# Substitutions in a minibinder against a GDSL esterase/lipase

The target is a GDSL esterase/lipase from Triticinae, or possibly one domain of it.

Target sequence: MQDLYMMGARKIGIINVGLSGCIPMVRAHDATGACNDGTNELAAGFNGALESFLADLAPRLPGLACSLADGFAHRQALIADPQAQGFVNATSACCGSGRLGGEARCLPTSNLCGDRDGYVYWDWVHATQRAAEMAAEAFFHDPAQFTMPLTFKQLAEK

Starting binder sequence: GIAVVVNKDGDEVLVIILGDDFFNYEYAKVIKGKDYMVFKFDDYYFVFVDDDKIPTVTVDDDGNVTVS

The two are predicted to dock like this:
């Protein structure tokens, strides 16, 4: 943060740590394909500390405008009801190998799902382009449901 | 990592700090020994870079992004 400010950045968006306990790589190590609650608890704890840190630091940097995007909550809401957003798979990688496609990175020889737009996860650790675009929509455009205090578009236009 | 957001004229309008690998990087270019990815959304270009320095970004009339 402070290094970017010293380089001249004055409008800074921050995306918190995502729902990392629910990525295919992590689920693949669970016998039932469940999210790892411990991993998600660590991410949530870091995100709480991040929010407090920014609330303390940002007012002390003259001219800084800062918004925090809650990627954790956005992904949590998405996978709680993936069918509401037209997804058919929120647990497995579209491209990968092994259990849930989560045991290795995507290679040219990897298995590939039939409809990547129906999948939340592209590979063992990454979202599909469609899921990423939905997150970008949520963080950039009104209303500021998943951003505080401004959407990233409002921040960019400030 | 960071993402540098530029408008269609190449003006930097926002810098995003990423808590993890949130976006899918289906495309990458290797320029001057660096990997970067470009994600176009709305009228903006998100340029994902793998270091903490803000690069110079240009956008040509065809929408091609150059990172230096």

All structures and binding effects here are computed predictions, untested by experiment.

## F22→M

The predicted call on F22→M is no real difference. In a binder loop, F22 rests against the target's hydrophobic I15 and F139, whereas methionine only grazes target A127. Binder N24 also loses contact with target W122, and binder E26 its salt bridge to target R116. None of these contacts seems essential. The starting design remains the running best.

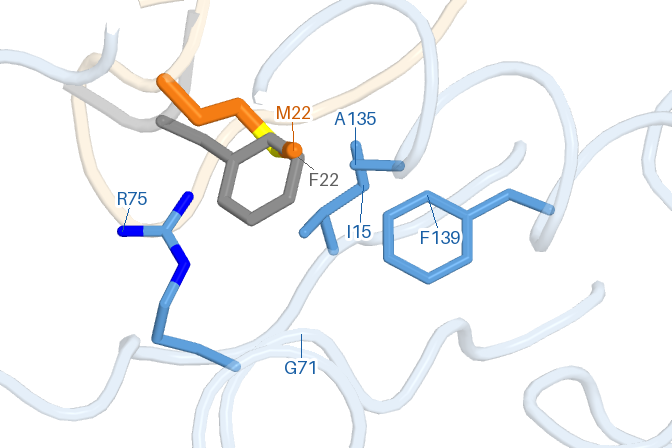
F22→M near target I15 and F139, with the old side chain gray, the new one orange and target residues blue. Each close-up shows one of several predicted models, with close polar atoms joined by dashes; only those that persist from model to model count as bonds in the text.

## Y44→R and I54→V

For binding, Y44→R with I54→V is predicted to be detrimental. Binder Y44 lies against target F140 from the fourth strand, and loop residue I54 meets target L4 and M7. The mutant cannot be placed reliably on the target. Either substitution could weaken a hydrophobic contact, and both are dropped.

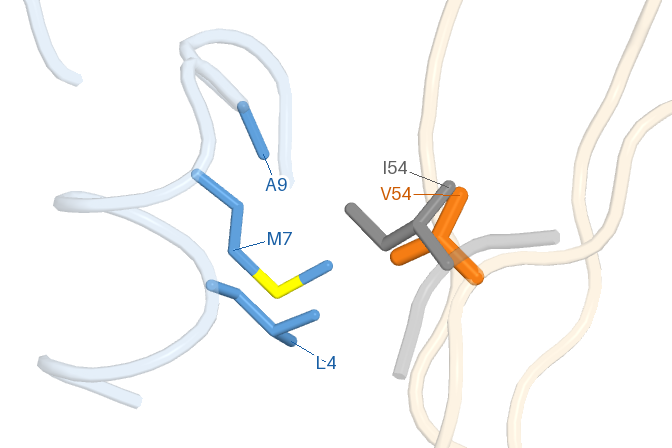
I54→V beside target L4, M7 and A9.

## Y44→S

Placed in the running best, Y44→S shifts predicted binding unfavorably. No dependable bound structure emerges, this time with position 44 changed alone. Serine keeps a hydroxyl but has no ring to cover target F140, which suggests that the ring is what matters.

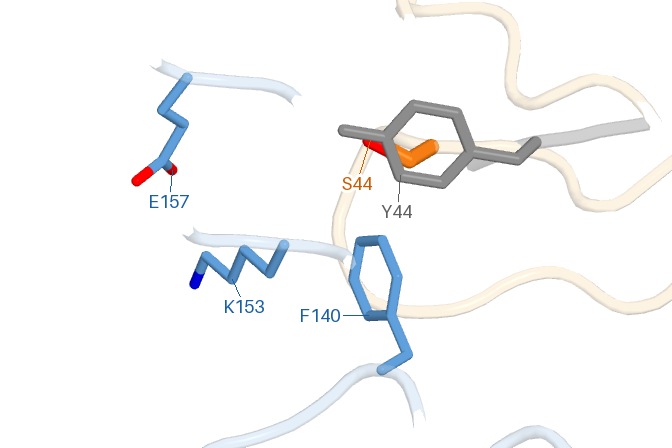
Y44→S with target F140, K153 and E157.

## F41→R

If F41→R is introduced, binding is expected to stay about the same. On the binder's third strand, F41 spans target A136, E137, F140 and H141. Arginine trades that packing for a salt bridge to E137, while binder Y44 gains a hydrogen bond to target E157. These polar gains may offset the lost packing and further losses at binder D20, N24 and E26. Phenylalanine stays.

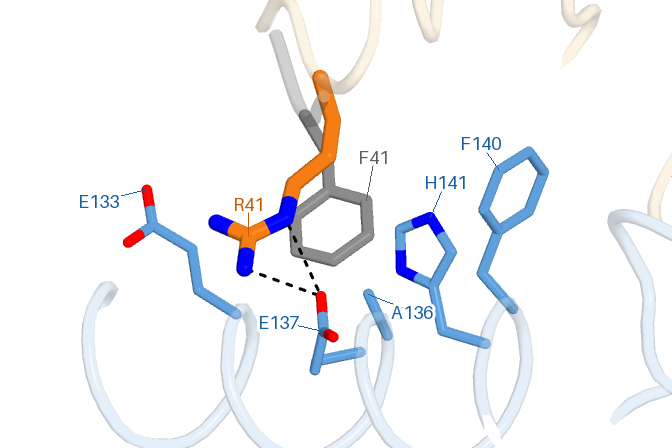
F41→R facing target A136, E137, F140 and H141.

## F23→Q and F41→H

The prediction for F23→Q with F41→H comes out worse. Binder F23 had touched target A132, and F41 the patch around target F140; the mutant's placement is uncertain. Making both more polar may cost too much packing, though arginine's tolerance at 41 shows that phenylalanine is not required there.

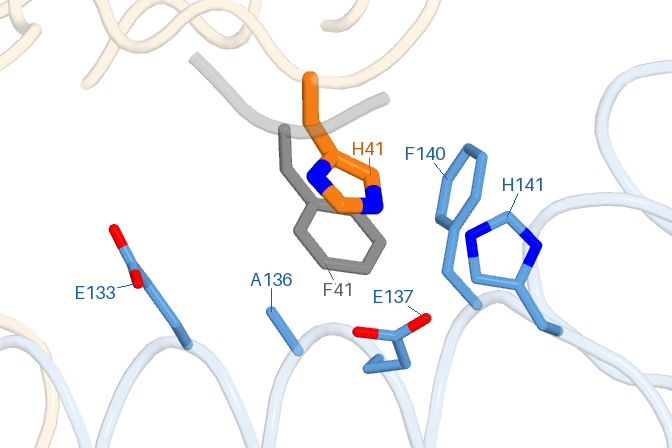
F41→H near target E133, A136, E137, F140 and H141.

## N24→E

For modeled binding, N24→E is neutral. The binder's loop asparagine leans on target W122 and hydrogen-bonds to the backbone of target A127. Glutamate instead touches and hydrogen-bonds to target H126, while binder F23 and Y25 reach target A135 and Q129, respectively. The exchange looks even and is not kept.

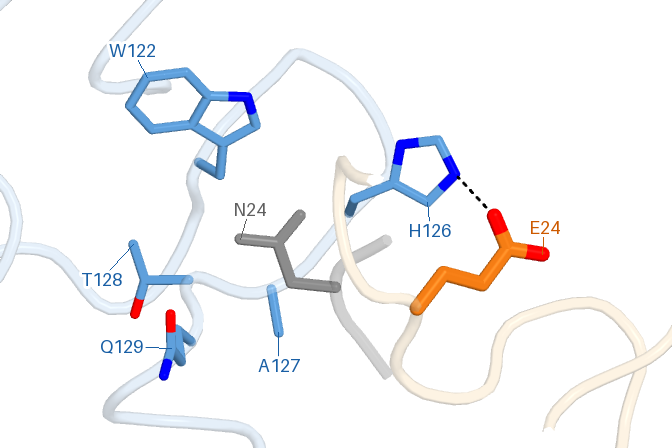
N24→E among target W122, H126, A127 and Q129.

## D52→S

In the running best, D52→S leaves predicted binding about where it was. Either side chain at this binder loop position only skims target L4 and M7, so removing the charge plausibly matters little. Binder V15 gains contact with target L4, while binder N24 and E26 let go of target W122 and R116. The starting design stands.

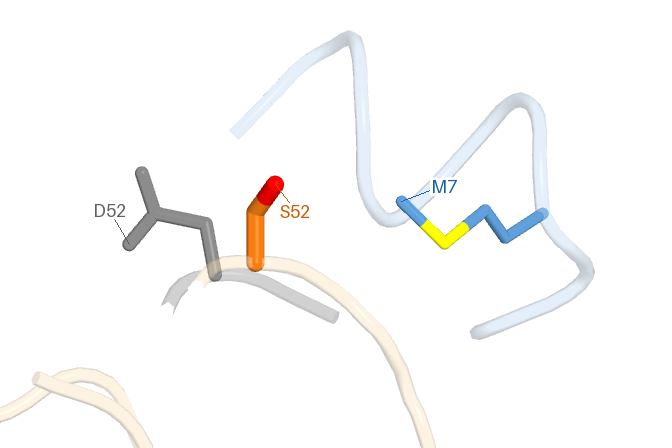
D52→S next to target M7.

## V13→L and F22→Q

If V13→L and F22→Q are introduced together, binding is predicted to improve. On the binder's second strand, V13 sits against target A156, while leucine only brushes target K11 and A156. Glutamine at 22 gives up target I15 and F139 for a faint touch on G18 and A127. Elsewhere, binder I16 gains target F140 and binder L14 loses target I12.

These contacts do not readily explain the gain, and neither substitution can be credited alone. Both enter the running best.

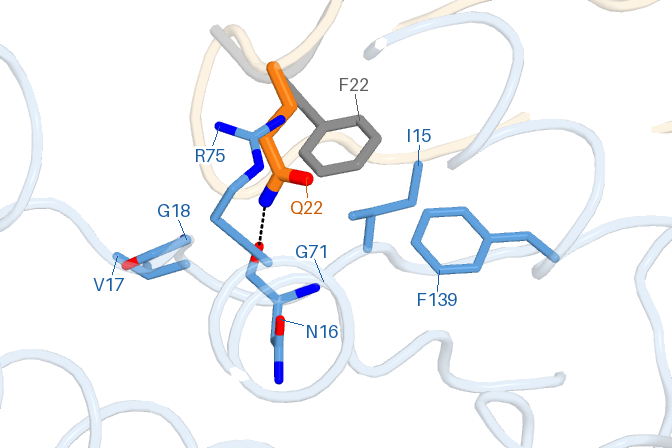
F22→Q with target I15, G18 and F139.

## I2→M and I17→F

The computed verdict on I2→M with I17→F is far worse. Binder I2 touches target L4. Binder I17 nestles among target M1, L4, I12 and I14, and its backbone hydrogen-bonds to target G13 and I15, pairing strand with strand. The mutant has no trustworthy bound arrangement. A bulky ring might disrupt that pairing, although methionine could also contribute.

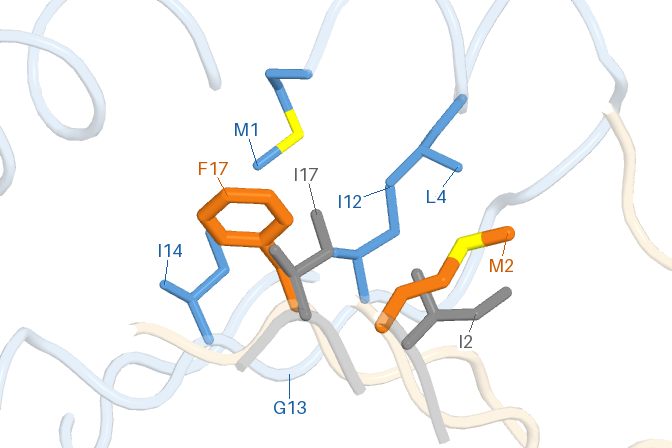
I17→F and I2→M around target M1, L4, I12, G13 and I14.

## D42→S

D42→S is predicted to be neutral for binding. The binder's loop aspartate hydrogen-bonds to target H141, and serine finds no lasting partner. That bond appears to add little, perhaps because water can replace it. The running best keeps D42.

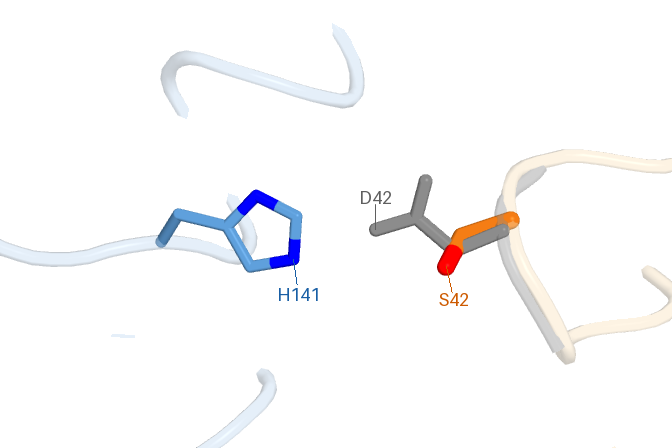
D42→S beside target H141.

## F46→Y and K53→W

Added to the running best, F46→Y and K53→W shift modeled binding sharply for the worse. Binder F46 contacts target F140 from the fourth strand, while loop residue K53 scarcely reaches target M7. Burying a hydroxyl or accommodating a large tryptophan could each be costly, but without a reliable mutant complex the cause stays open.

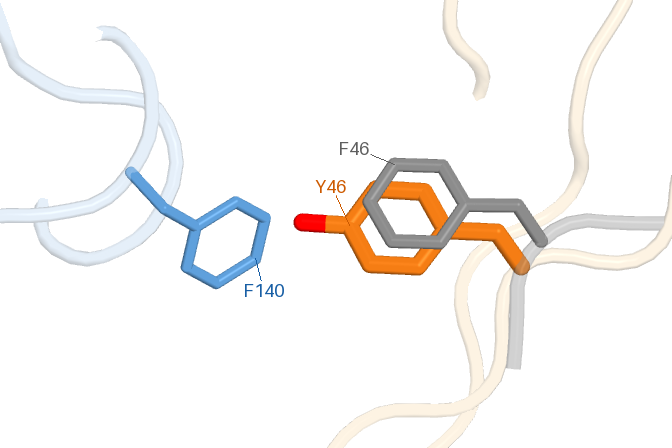
F46→Y next to target F140.

## L18→Y and Y44→K

With L18→Y and Y44→K in the binder, binding is expected to weaken greatly. The original side chains lie against target I15 and F140, respectively, and their replacements cannot be located with confidence. Losing the ring at 44 fits the serine result, and a larger side chain at 18 may add crowding near the paired strands.

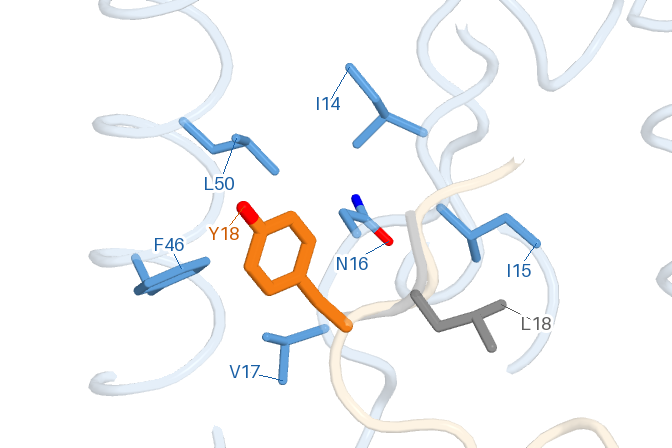
L18→Y among target I14, I15, N16, F46 and L50.

## D20→A

The predicted call on D20→A is worse. Binder loop residue D20 touches target V17 and hydrogen-bonds to the backbone of target G18; alanine sustains neither contact. Binder I16 also loses target F140, and new contacts from binder Q22 and Y44 apparently fail to compensate. Aspartate may steady this loop, though its hydrogen bond also disappears in the neutral F41→R mutant and is probably not the whole explanation.

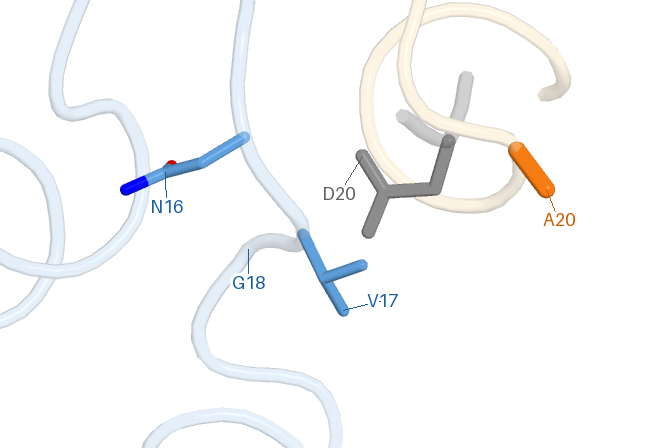
D20→A alongside target N16, V17 and G18.

## I16→K

For predicted binding, I16→K is strongly beneficial. On the binder's second strand, I16 points into a hydrophobic patch of target I15, F140 and F152. With lysine, the binder shifts, and the K16 backbone forms the hydrogen bonds to target G13 and I15 originally made by binder I17. Binder L13 now settles against target K11, I12 and F152, while binder L14 loses its packing on K11 and F152, and binder I2 leaves target L4.

The strand appears to have slipped by one residue. Because side chains alternate faces along a strand, such a slip could spare lysine from burying its charge. The gain probably comes from this new alignment, since K16 binds through its backbone. This mutant becomes the running best.

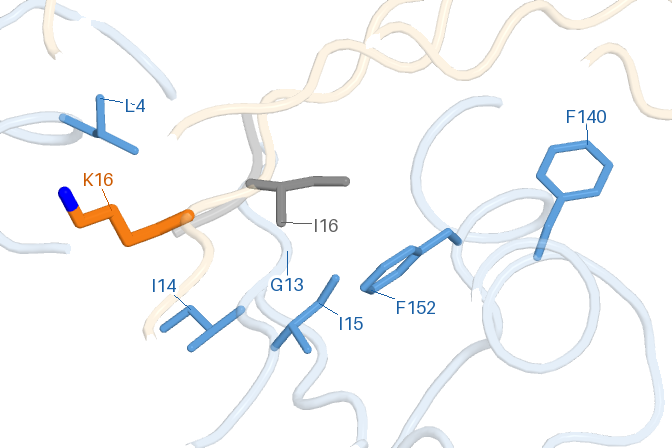
I16→K with target G13, I15, F140 and F152.

## F39→Y and Y44→K

Placed in the new running best, F39→Y and Y44→K shift predicted binding very unfavorably. Binder F39 lies along a target helix at Q129, A132, E133 and A136, and Y44 now meets target F140 and A156. The mutant yields no convincing complex. Losing the ring at 44 is again a likely factor, but the added hydroxyl at 39 cannot be cleared.

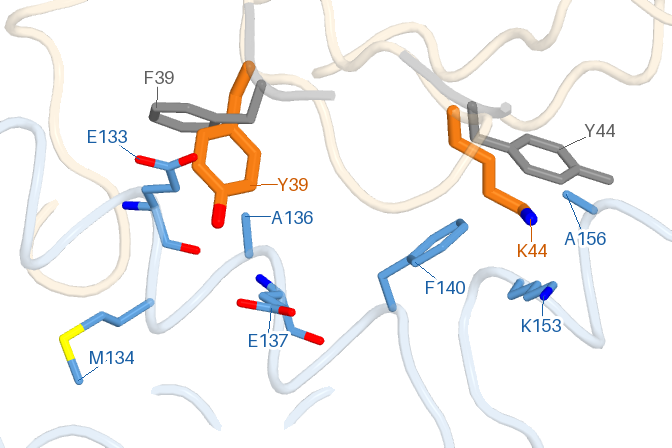
F39→Y and Y44→K, laid onto the earlier design's pose, near target E133, A136, F140 and A156.

## E12→F and F23→M

If E12→F and F23→M are introduced, computed binding stays about the same. Binder position 12 only grazes target K11 with either side chain. At 23, methionine keeps target A132 but loses I15. Binder I17 picks up target I15 and binder L14 gains target L4, while binder N24 loses its packing on target H126. The changes seem to balance, and neither substitution is kept.

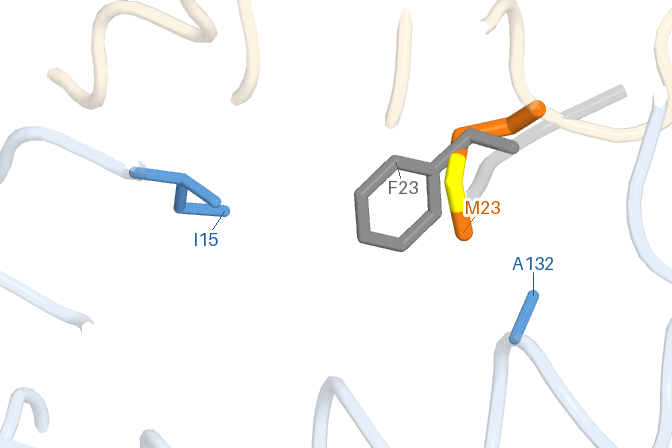
F23→M near target I15 and A132.

## L14→M

The prediction for L14→M is essentially no difference. Binder L14 makes a backbone hydrogen bond with target G13. Methionine retains it, adds backbone pairing with target K11 and reaches target L4 and A9. The contacts alone do not explain why this brings no benefit. Leucine stays.

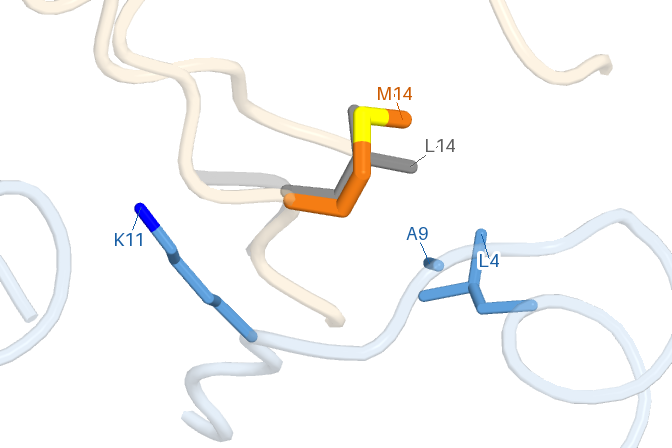
L14→M with target L4, A9 and K11.

## L13→V and F46→L

For binding, L13→V with F46→L is predicted to be beneficial. Valine, restored at binder position 13, keeps target K11, I12, L155 and A156 but releases F152. Leucine at 46 keeps target A136 and exchanges F152 for F140. Binder L14 gains backbone pairing with target K11, and binder I17 gains contact with target I15. Smaller hydrophobic side chains may suit the shifted interface, though their separate effects are unknown. Both are carried forward.

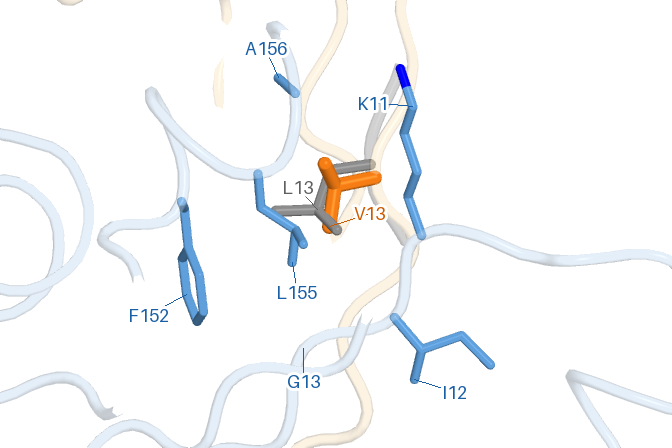
L13→V among target K11, I12, F152, L155 and A156.

## The design with I16→K, F22→Q and F46→L

That last mutant is the best overall. With position 13 back to valine, it differs from the start by I16→K, F22→Q and F46→L. It is predicted to bind far better than the starting design, with a confidently modeled interface.

Final binder sequence: GIAVVVNKDGDEVLVKILGDDQFNYEYAKVIKGKDYMVFKFDDYYLVFVDDDKIPTVTVDDDGNVTVS

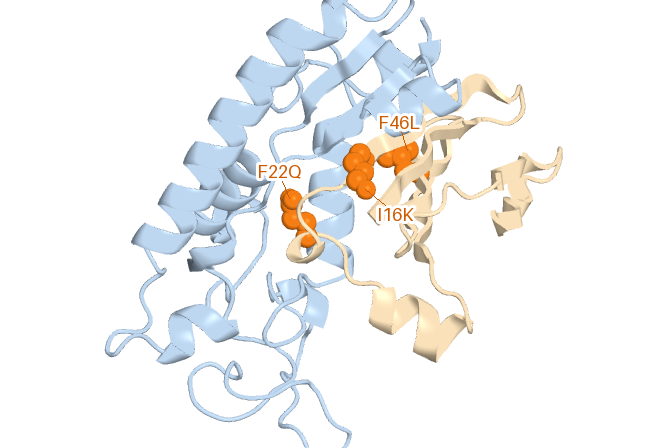
The final complex, with the target pale blue, the binder pale orange and the side chains that differ from the start as orange spheres.

## What this target wants from a binder

The predictions favor a binder strand paired with the target's K11–I15 strand, through the backbones of binder L14, K16 and L18. Aliphatic side chains fill in around it: binder V13 against target I12, L155 and A156, binder V15 and I17 against target I15, and binder L18 against target I14 and L50. Lysine is favored over isoleucine at 16, apparently for the alignment it encourages.

They also favor a hydrophobic cover over the target helix around A132, A136 and F140, supplied by binder F23, F39, F41, Y44 and L46. The case for an aromatic ring is strongest at 44, where every mutant lacking it fares worse. In the starting design, position 41 also accepts an arginine that pairs with target E137. At the edges, binder I54 covers target L4 and M7, while positions 22, 24, 42 and 52 tolerate the single substitutions tried.

The predictions argue against serine at binder position 44 and alanine at 20, both tested before the binder shifted. Larger aromatics at 17 or 18 and tyrosine at 39 or 46 also deserve caution, although each appears only alongside another substitution.